Researcher: The target is an extracellular protein from Acidobacteriota, possibly a single domain of it. The site is a group of loops with flanking helices, and the design is an 85-residue minibinder with three helices.

Target sequence: MTLADIKQLTPKIVVIALVISTSTAMCKAQTLLTQKALSVEAALSVATGALDKCRADGYRISLTVLDASGLVKAQVRGDGTGPHTLEHSRRKAYTALTFKRTSADTAKAWASATTPPPVIEGTVGAAGGVPIRAGNEIIGAIGVSGAPGGEKDEACANAGIAKIADLLK

Starting binder: SKEEEYKWVLNELRKAFKELFDEFEEEFLKEYPEEEDKEYFDEIYKGDLKEMEDFMIVFFKNRPKMSKEELLEFGLRFIEQNWPM

The predicted pose of the binder on its target:
Amino acid sequence: MTLADIKQLTPKIVVIALVISTSTAMCKAQTLLTQKALSVEAALSVATGALDKCRADGYRISLTVLDASGLVKAQVRGDGTGPHTLEHSRRKAYTALTFKRTSADTAKAWASATTPPPVIEGTVGAAGGVPIRAGNEIIGAIGVSGAPGGEKDEACANAGIAKIADLLK
Amino acid sequence: SKEEEYKWVLNELRKAFKELFDEFEEEFLKEYPEEEDKEYFDEIYKGDLKEMEDFMIVFFKNRPKMSKEELLEFGLRFIEQNWPM
């Protein structure tokens, strides 16, 4: 390779390197948001865990698992529970999802405010709804209805979420 | 007085709550008519009146400027939305 060959090749190498660089920078500038999504298998594990906890405590419940968009991933109406409990479980889950806190915390905020809370269709000021978080990201929610007092509903919801704890890290 | 107004509102809400729960009990026992189901219903749901009362007492205390008519209207809607749990 002569000195003339090196000089002739150097401009060609620089052009190729610049094209590669600009393509790489362009790819990094074209990003889509990524979001974890609750699979149906994970939703069913959460549902089973909540049912198992409440059954062990002697409670007949319904539950709803929602995805991050508020769409139903799983619903279960337990045997011997009141006919209202399925829809109330959905409302508790939706409340937890849209306000990004437990429905118990929403209920406390509504009770202690100096102004009337807004009437928002599909929400409820009762405990039993819990967001499902993967790190700082809310990927869904579970709501439970039918136990004696919403704190017991919430305990079942938390037991359900615990079934997928390894996935949520 | 505000105390008398709160007492009146709470009494009206108790009446509405009992009416709601009588209907709920009737619907429940229509589907689950066994003595075991009635015993379950009594054990599980009879605490709900006290929970409603406790909520409404906190709600009233934090809204001293609302009229008794406004408090009653809110209370009736809130009961229908949130009970039975």

How are the mutants compared?

Modeller: Every structure is a prediction, and every effect on binding is inferred from computed interface scores, not measured. Each mutant is compared with the parent, the best design up to that point.

Researcher: What does R63W do, in the binder loop after helix 2?

Modeller: It scores below the parent, so R63 stays. Arginine hydrogen-bonds to the target backbone at W110, A111, A113 and T115. Tryptophan lies along target T114 to P117 but keeps only the bond to T115. The ring's packing probably fails to replace those polar contacts.

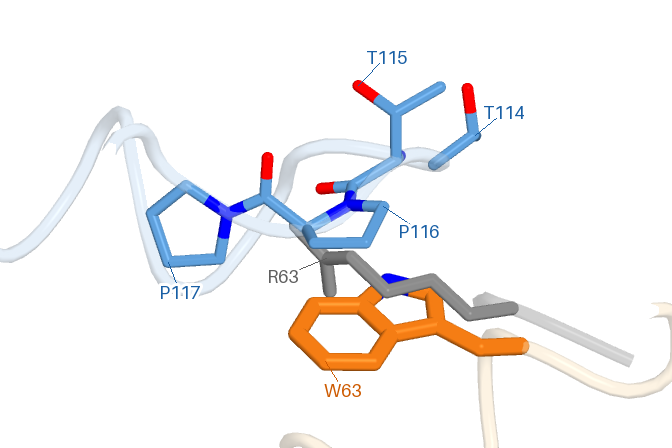
R63W beside target T114 to P117, with the old binder laid onto the new pose, the old side chain gray, the new one orange and target residues blue. Only one of the repeated predictions is pictured each time, with dashes for its possible hydrogen bonds; the text counts only contacts that most of the models share.

Researcher: And F74Y/N82Y, in helix 3?

Modeller: The calculation disfavors the pair. Either ring at 74 rests against target P117. Y82, however, touches target A126 in place of V124 and G125, and loses asparagine's hydrogen bond to the G125 backbone. That loss is a plausible cause, though neither edit is isolated.

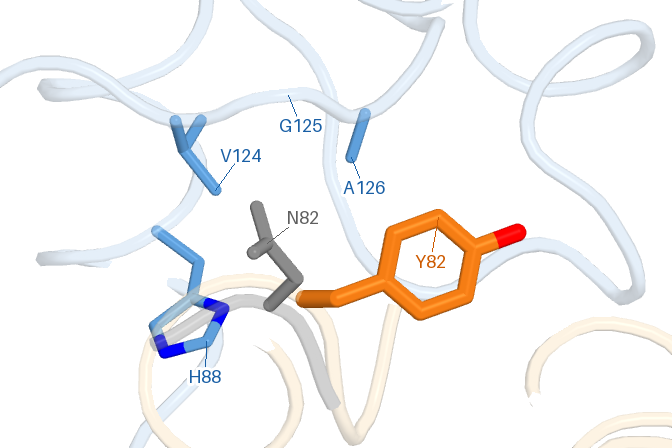
N82Y with target H88, V124, G125 and A126.

Researcher: What about Y40E/V58L, in helix 2?

Modeller: It scores about level, and the parent stays. Y40 lies against target R60 and bonds to its backbone, whereas E40 forms a salt bridge with it, perhaps an even trade. Leucine at 58 touches target A111 as valine does.

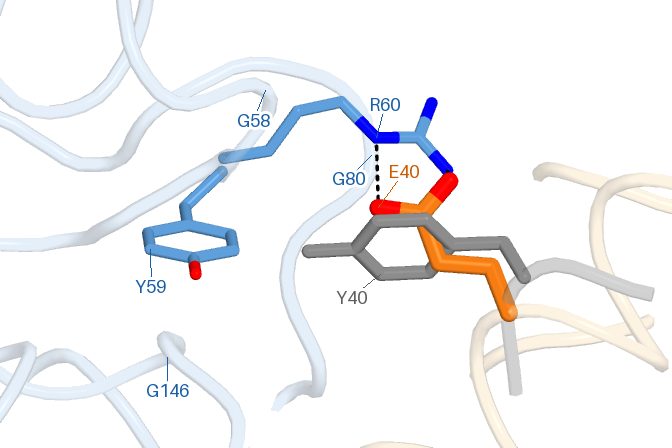
Y40E with target Y59, R60 and G146.

Researcher: How does F24Y fare, in helix 1?

Modeller: Computed binding goes up sharply, and this mutant becomes the parent. F24 touches target G82 and H84, while Y24 keeps just H84. Elsewhere, binder I44 gains target A147, and binder E51 reaches target A126 and bonds to the A127 backbone. The hydroxyl shows no hydrogen bond to the target, so local contacts don't explain the gain; the binder may sit differently.

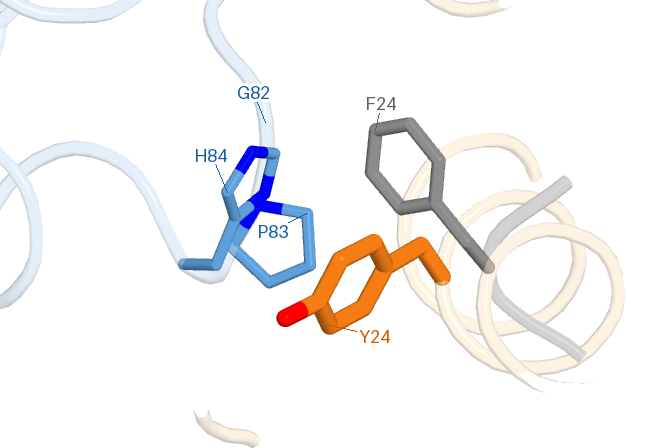
F24Y with target G82, P83 and H84.

Researcher: What happens with Y40S/F78N, in helices 2 and 3?

Modeller: The pair is predicted to be harmful and is dropped. Y40 contacts target Y59 and R60 and bonds to the R60 and G146 backbones, while serine only grazes R60. N78 gives up phenylalanine's contact with target G125. Losing either ring could account for the result.

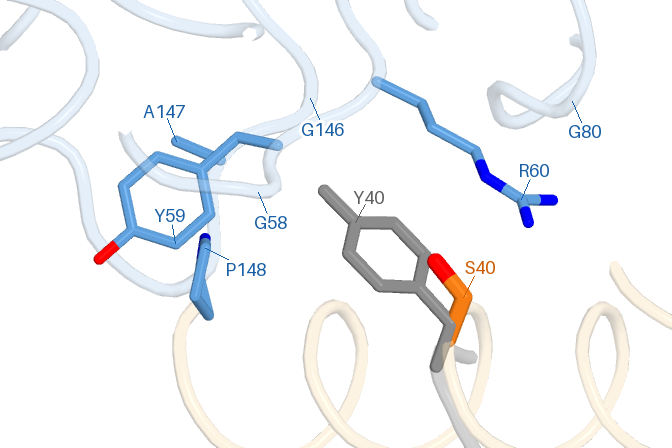
Y40S with target Y59, R60 and G146 to P148.

Researcher: And E51L/P84Q, in helix 2 and the binder's tail?

Modeller: This mutant scores far below the parent. Binder E51 touches target A126 and hydrogen-bonds to the A127 backbone. Leucine's side chain cannot make that bond and merely brushes target G125 and G150. Q84 also loses most of proline's contact with target R91, so both edits are suspects.

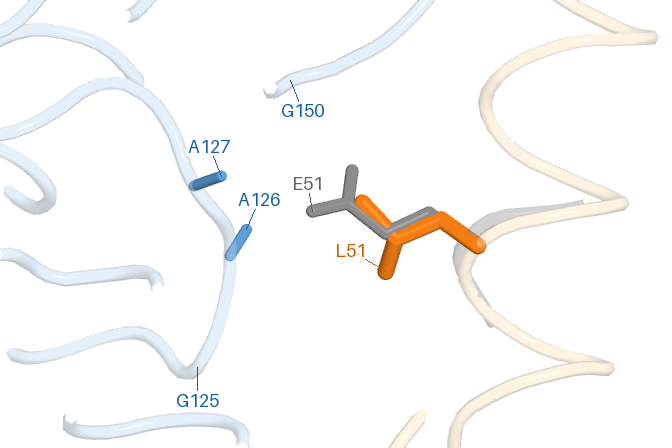
E51L with target G125 to A127 and G150.

Researcher: What of I44M/R63N, in helix 2 and the following loop?

Modeller: It is superior by the score, and both edits carry forward. Position 44 moves from target A147 and P148 to H84 and G146. N63 keeps the bonds to the target backbone at A113 and T115 but loses those at W110 and A111, while binder N62 picks up A111. Methionine's flexibility may help, as may this sharing of backbone bonds, but the credit can't be divided.

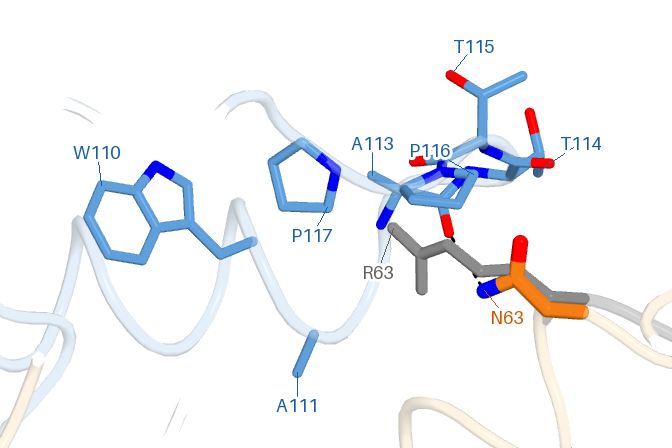
R63N with target W110, A111 and A113 to P117.

Researcher: How about Y32T/F55M, in the binder's first loop and helix 2?

Modeller: Computed binding goes down steeply. Y32 rests on target D79 and G80 and bonds to the G80 backbone, which threonine hardly reaches. F55 spans target A107, W110 and A111, whereas methionine keeps only A107. Thinning two separate patches probably explains the large drop.

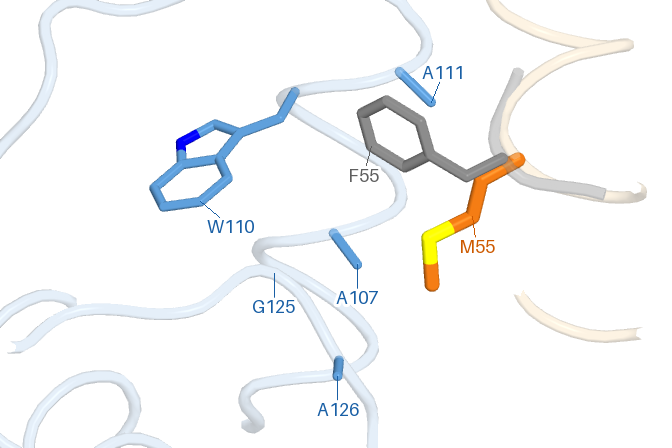
F55M with target A107, W110 and A111.

Researcher: And E43H/F55L, both in helix 2?

Modeller: They are predicted to be harmless, but are not kept. H43 settles against target P148, which glutamate only skims. L55 loses target W110, holds A107 and A111, and adds K108. An aromatic ring therefore seems dispensable at 55, at least alongside H43.

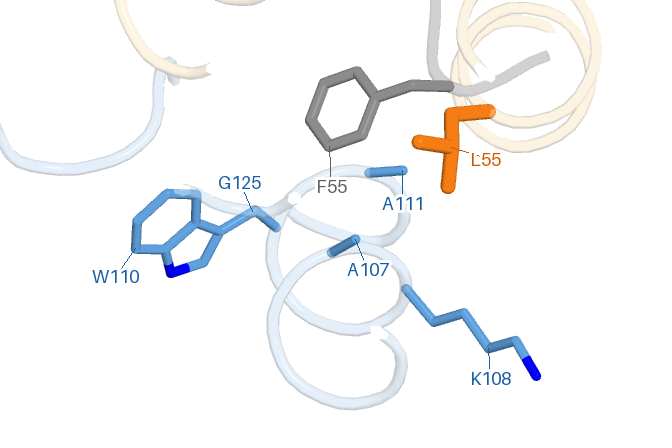
F55L with target A107, K108, W110 and A111.

Researcher: What does Q81E do, in helix 3?

Modeller: The score hardly moves, and Q81 stays. Glutamate still touches target V119 but loses the hydrogen bonds to R91, I120 and T123. Those bonds apparently add little net benefit, perhaps because water can satisfy the same groups.

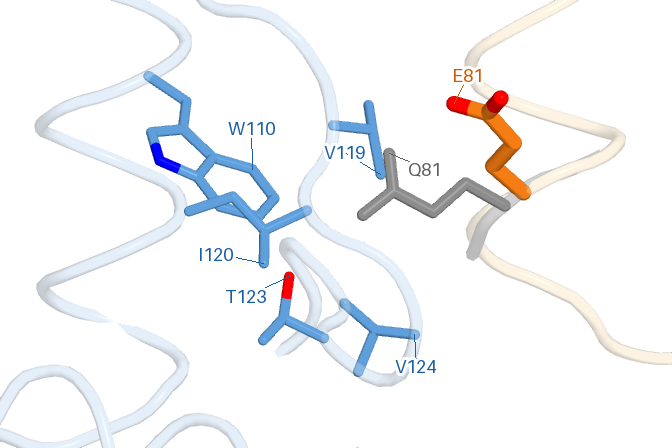
Q81E with target V119, I120 and T123.

Researcher: And the combination N63K/Q81E?

Modeller: The calculation has no clear preference, so the parent remains. K63 bonds to the target backbone at W110, A111 and A113, where asparagine uses A113 and T115. E81 retains only its backbone bond to target R91. Lysine seems able to stand in as a donor to backbone carbonyls.

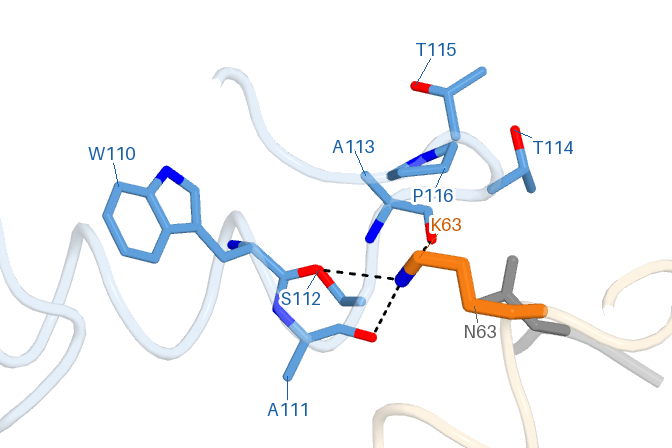
N63K with target W110 to P116.

Researcher: What about E27V/V58L, in helices 1 and 2?

Modeller: Computed binding is essentially unchanged, and neither edit is adopted. Position 27 still touches target P83, and 58 still touches target A111. These simple packing contacts appear to tolerate different side chains.

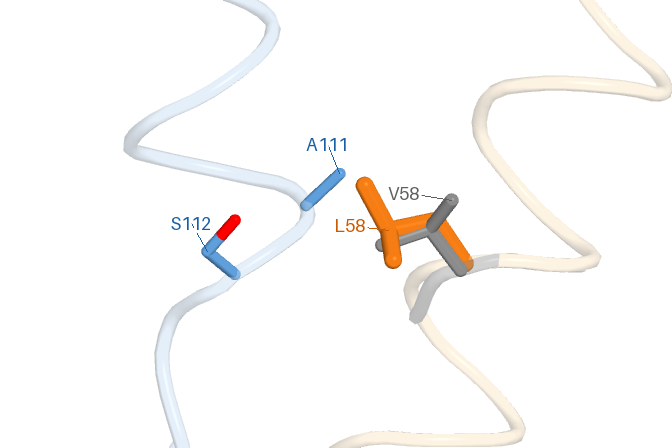
V58L with target A111 and S112.

Researcher: How does G47Q/N63K turn out?

Modeller: It is far inferior by the score. In helix 2, G47 sits just within reach of target P148 and G149, and glutamine presses against P148. K63 now has no lasting target contact, binder M44 loses target G146, and binder E51 loses A126 and A127 while nearing the target's like-charged E151. Since N63K is tolerated alongside Q81E, added bulk at 47 may be displacing the binder.

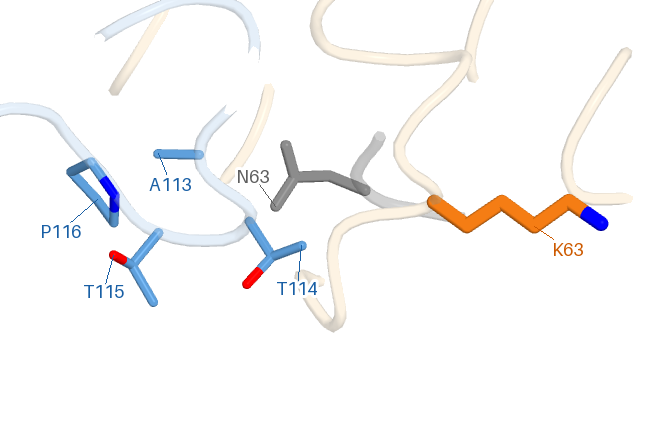
N63K with target A113 to P116.

Researcher: And Y40S/E43I, in helix 2?

Modeller: It scores on a par with the parent, which stays. S40 touches target R60 without tyrosine's backbone bonds, and I43 makes fuller contact with target P148 than glutamate does. Either I43 compensates, or the earlier Y40S/F78N penalty owes more to F78N; the parents also differ.

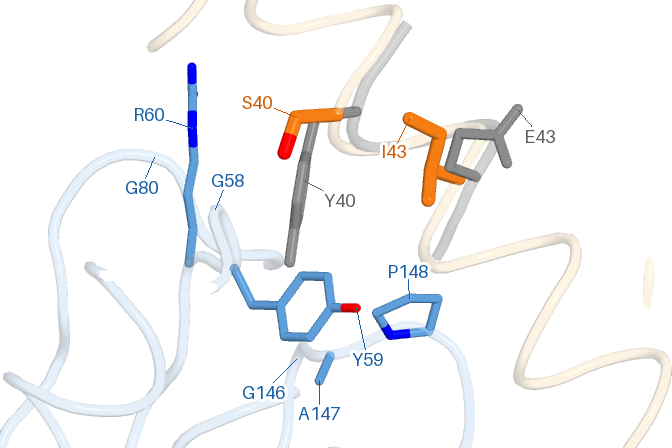
Y40S/E43I with target Y59, R60 and G146 to P148.

Researcher: What comes of N82T/P84G, near the binder's C-terminus?

Modeller: The pair is predicted to be helpful and joins the parent. T82 preserves asparagine's contacts with target H88, V124 and G125, including the G125 backbone bond, and adds A126. G84 trades proline's packing against target E87, H88 and R91 for a backbone hydrogen bond to R91, and binder M85 gains target H84 and E87. A freer tail may settle better, though threonine could matter as much.

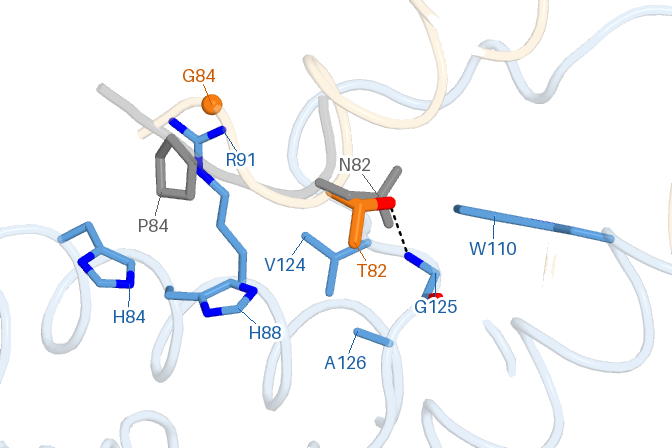
N82T/P84G with target H84, H88, R91 and V124 to A126.

Researcher: And M44E/R77K, in helices 2 and 3?

Modeller: It is neither favored nor disfavored, so the parent is unchanged. E44 keeps methionine's contact with target G146 and adds a hydrogen bond to target H84, possibly offset by the cost of partly burying a charge. Binder position 77 has no persistent target contact with either side chain.

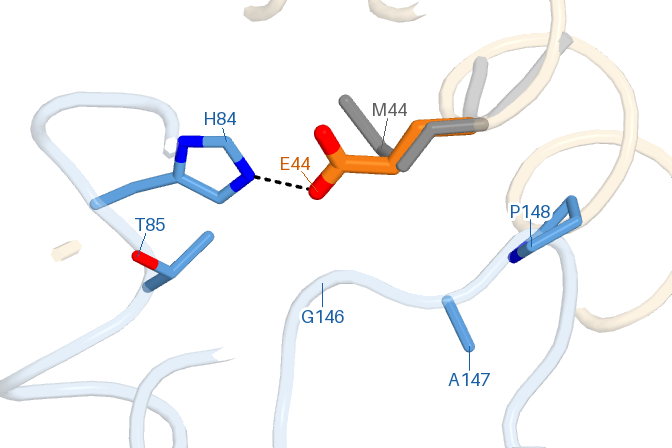
M44E with target H84 and G146 to P148.

Researcher: What does E51N do?

Modeller: It is predicted to be harmless, though E51 is retained. Asparagine gives up target A126 and A127, keeps the G150 backbone bond and adds a hydrogen bond to target E151. A negative charge seems unnecessary here when another polar group finds partners.

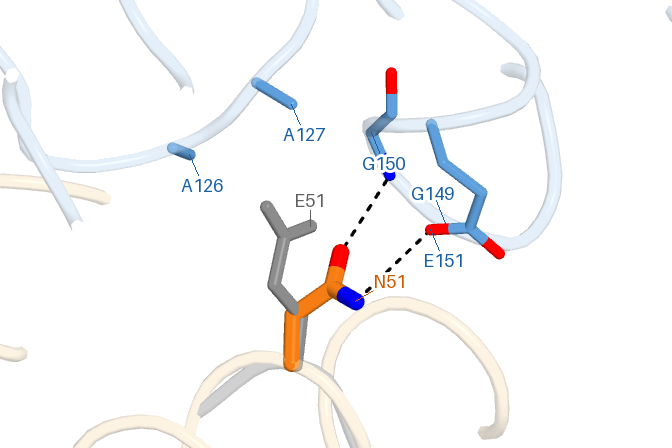
E51N with target A126, A127, G150 and E151.

Researcher: How about Y40Q/E51F?

Modeller: The calculation strongly disfavors it. Q40 still touches target R60 but bonds to the G58 backbone instead of R60 and G146. F51 lies on target G125 and A126 without glutamate's hydrogen bonds, and binder T82 loses G125. As with E51L/P84Q, a nonpolar residue at 51 is a likely culprit, but neither mutant isolates it.

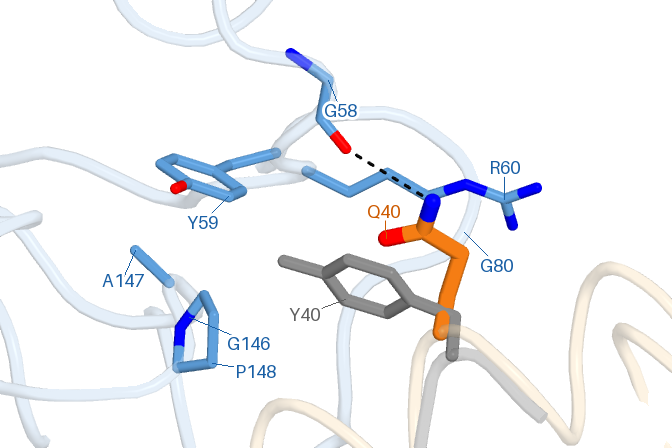
Y40Q with target G58, Y59, R60 and G146.

Researcher: Which design is best overall?

Modeller: The one carrying F24Y/I44M/R63N/N82T/P84G. It scores far above the start, and its interface is predicted with confidence.

Final binder: SKEEEYKWVLNELRKAFKELFDEYEEEFLKEYPEEEDKEYFDEMYKGDLKEMEDFMIVFFKNNPKMSKEELLEFGLRFIEQTWGM

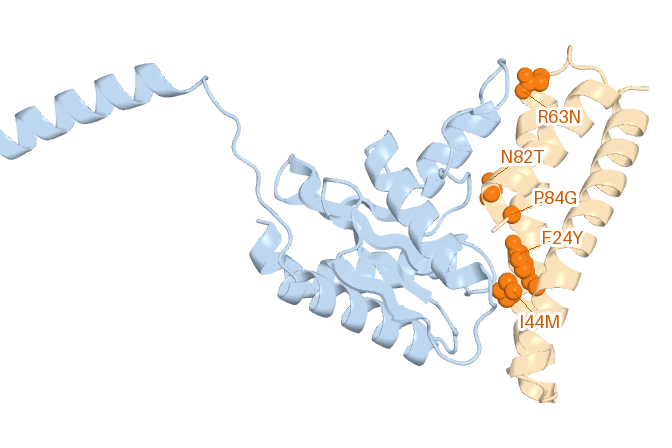
The whole final complex, with the target pale blue, the binder pale orange and side chains that differ from the start as orange spheres.

Researcher: What does this target want from a binder?

Modeller: The predictions favor hydrogen bonds to the target's exposed backbone, surrounded by close packing. The clearest preference is tyrosine at binder 24, against target P83 and H84. Nearby, binder Y32 and Y40 bond to the target backbone, although 40 can be replaced in some combinations, and binder E31 and D37 form salt bridges with target R77 and R60.

The other preferences rest mostly on paired edits. In the binder, the predictions favor methionine or glutamate at 44, a polar glutamate or asparagine at 51, phenylalanine or leucine at 55, and a hydrogen-bond donor such as asparagine at 63. They also favor threonine at 82 together with glycine at 84.

They argue against tryptophan at 63 and, less certainly, against bulk at 47 or 82, nonpolar residues at 51, and removing the rings at 32 or 78.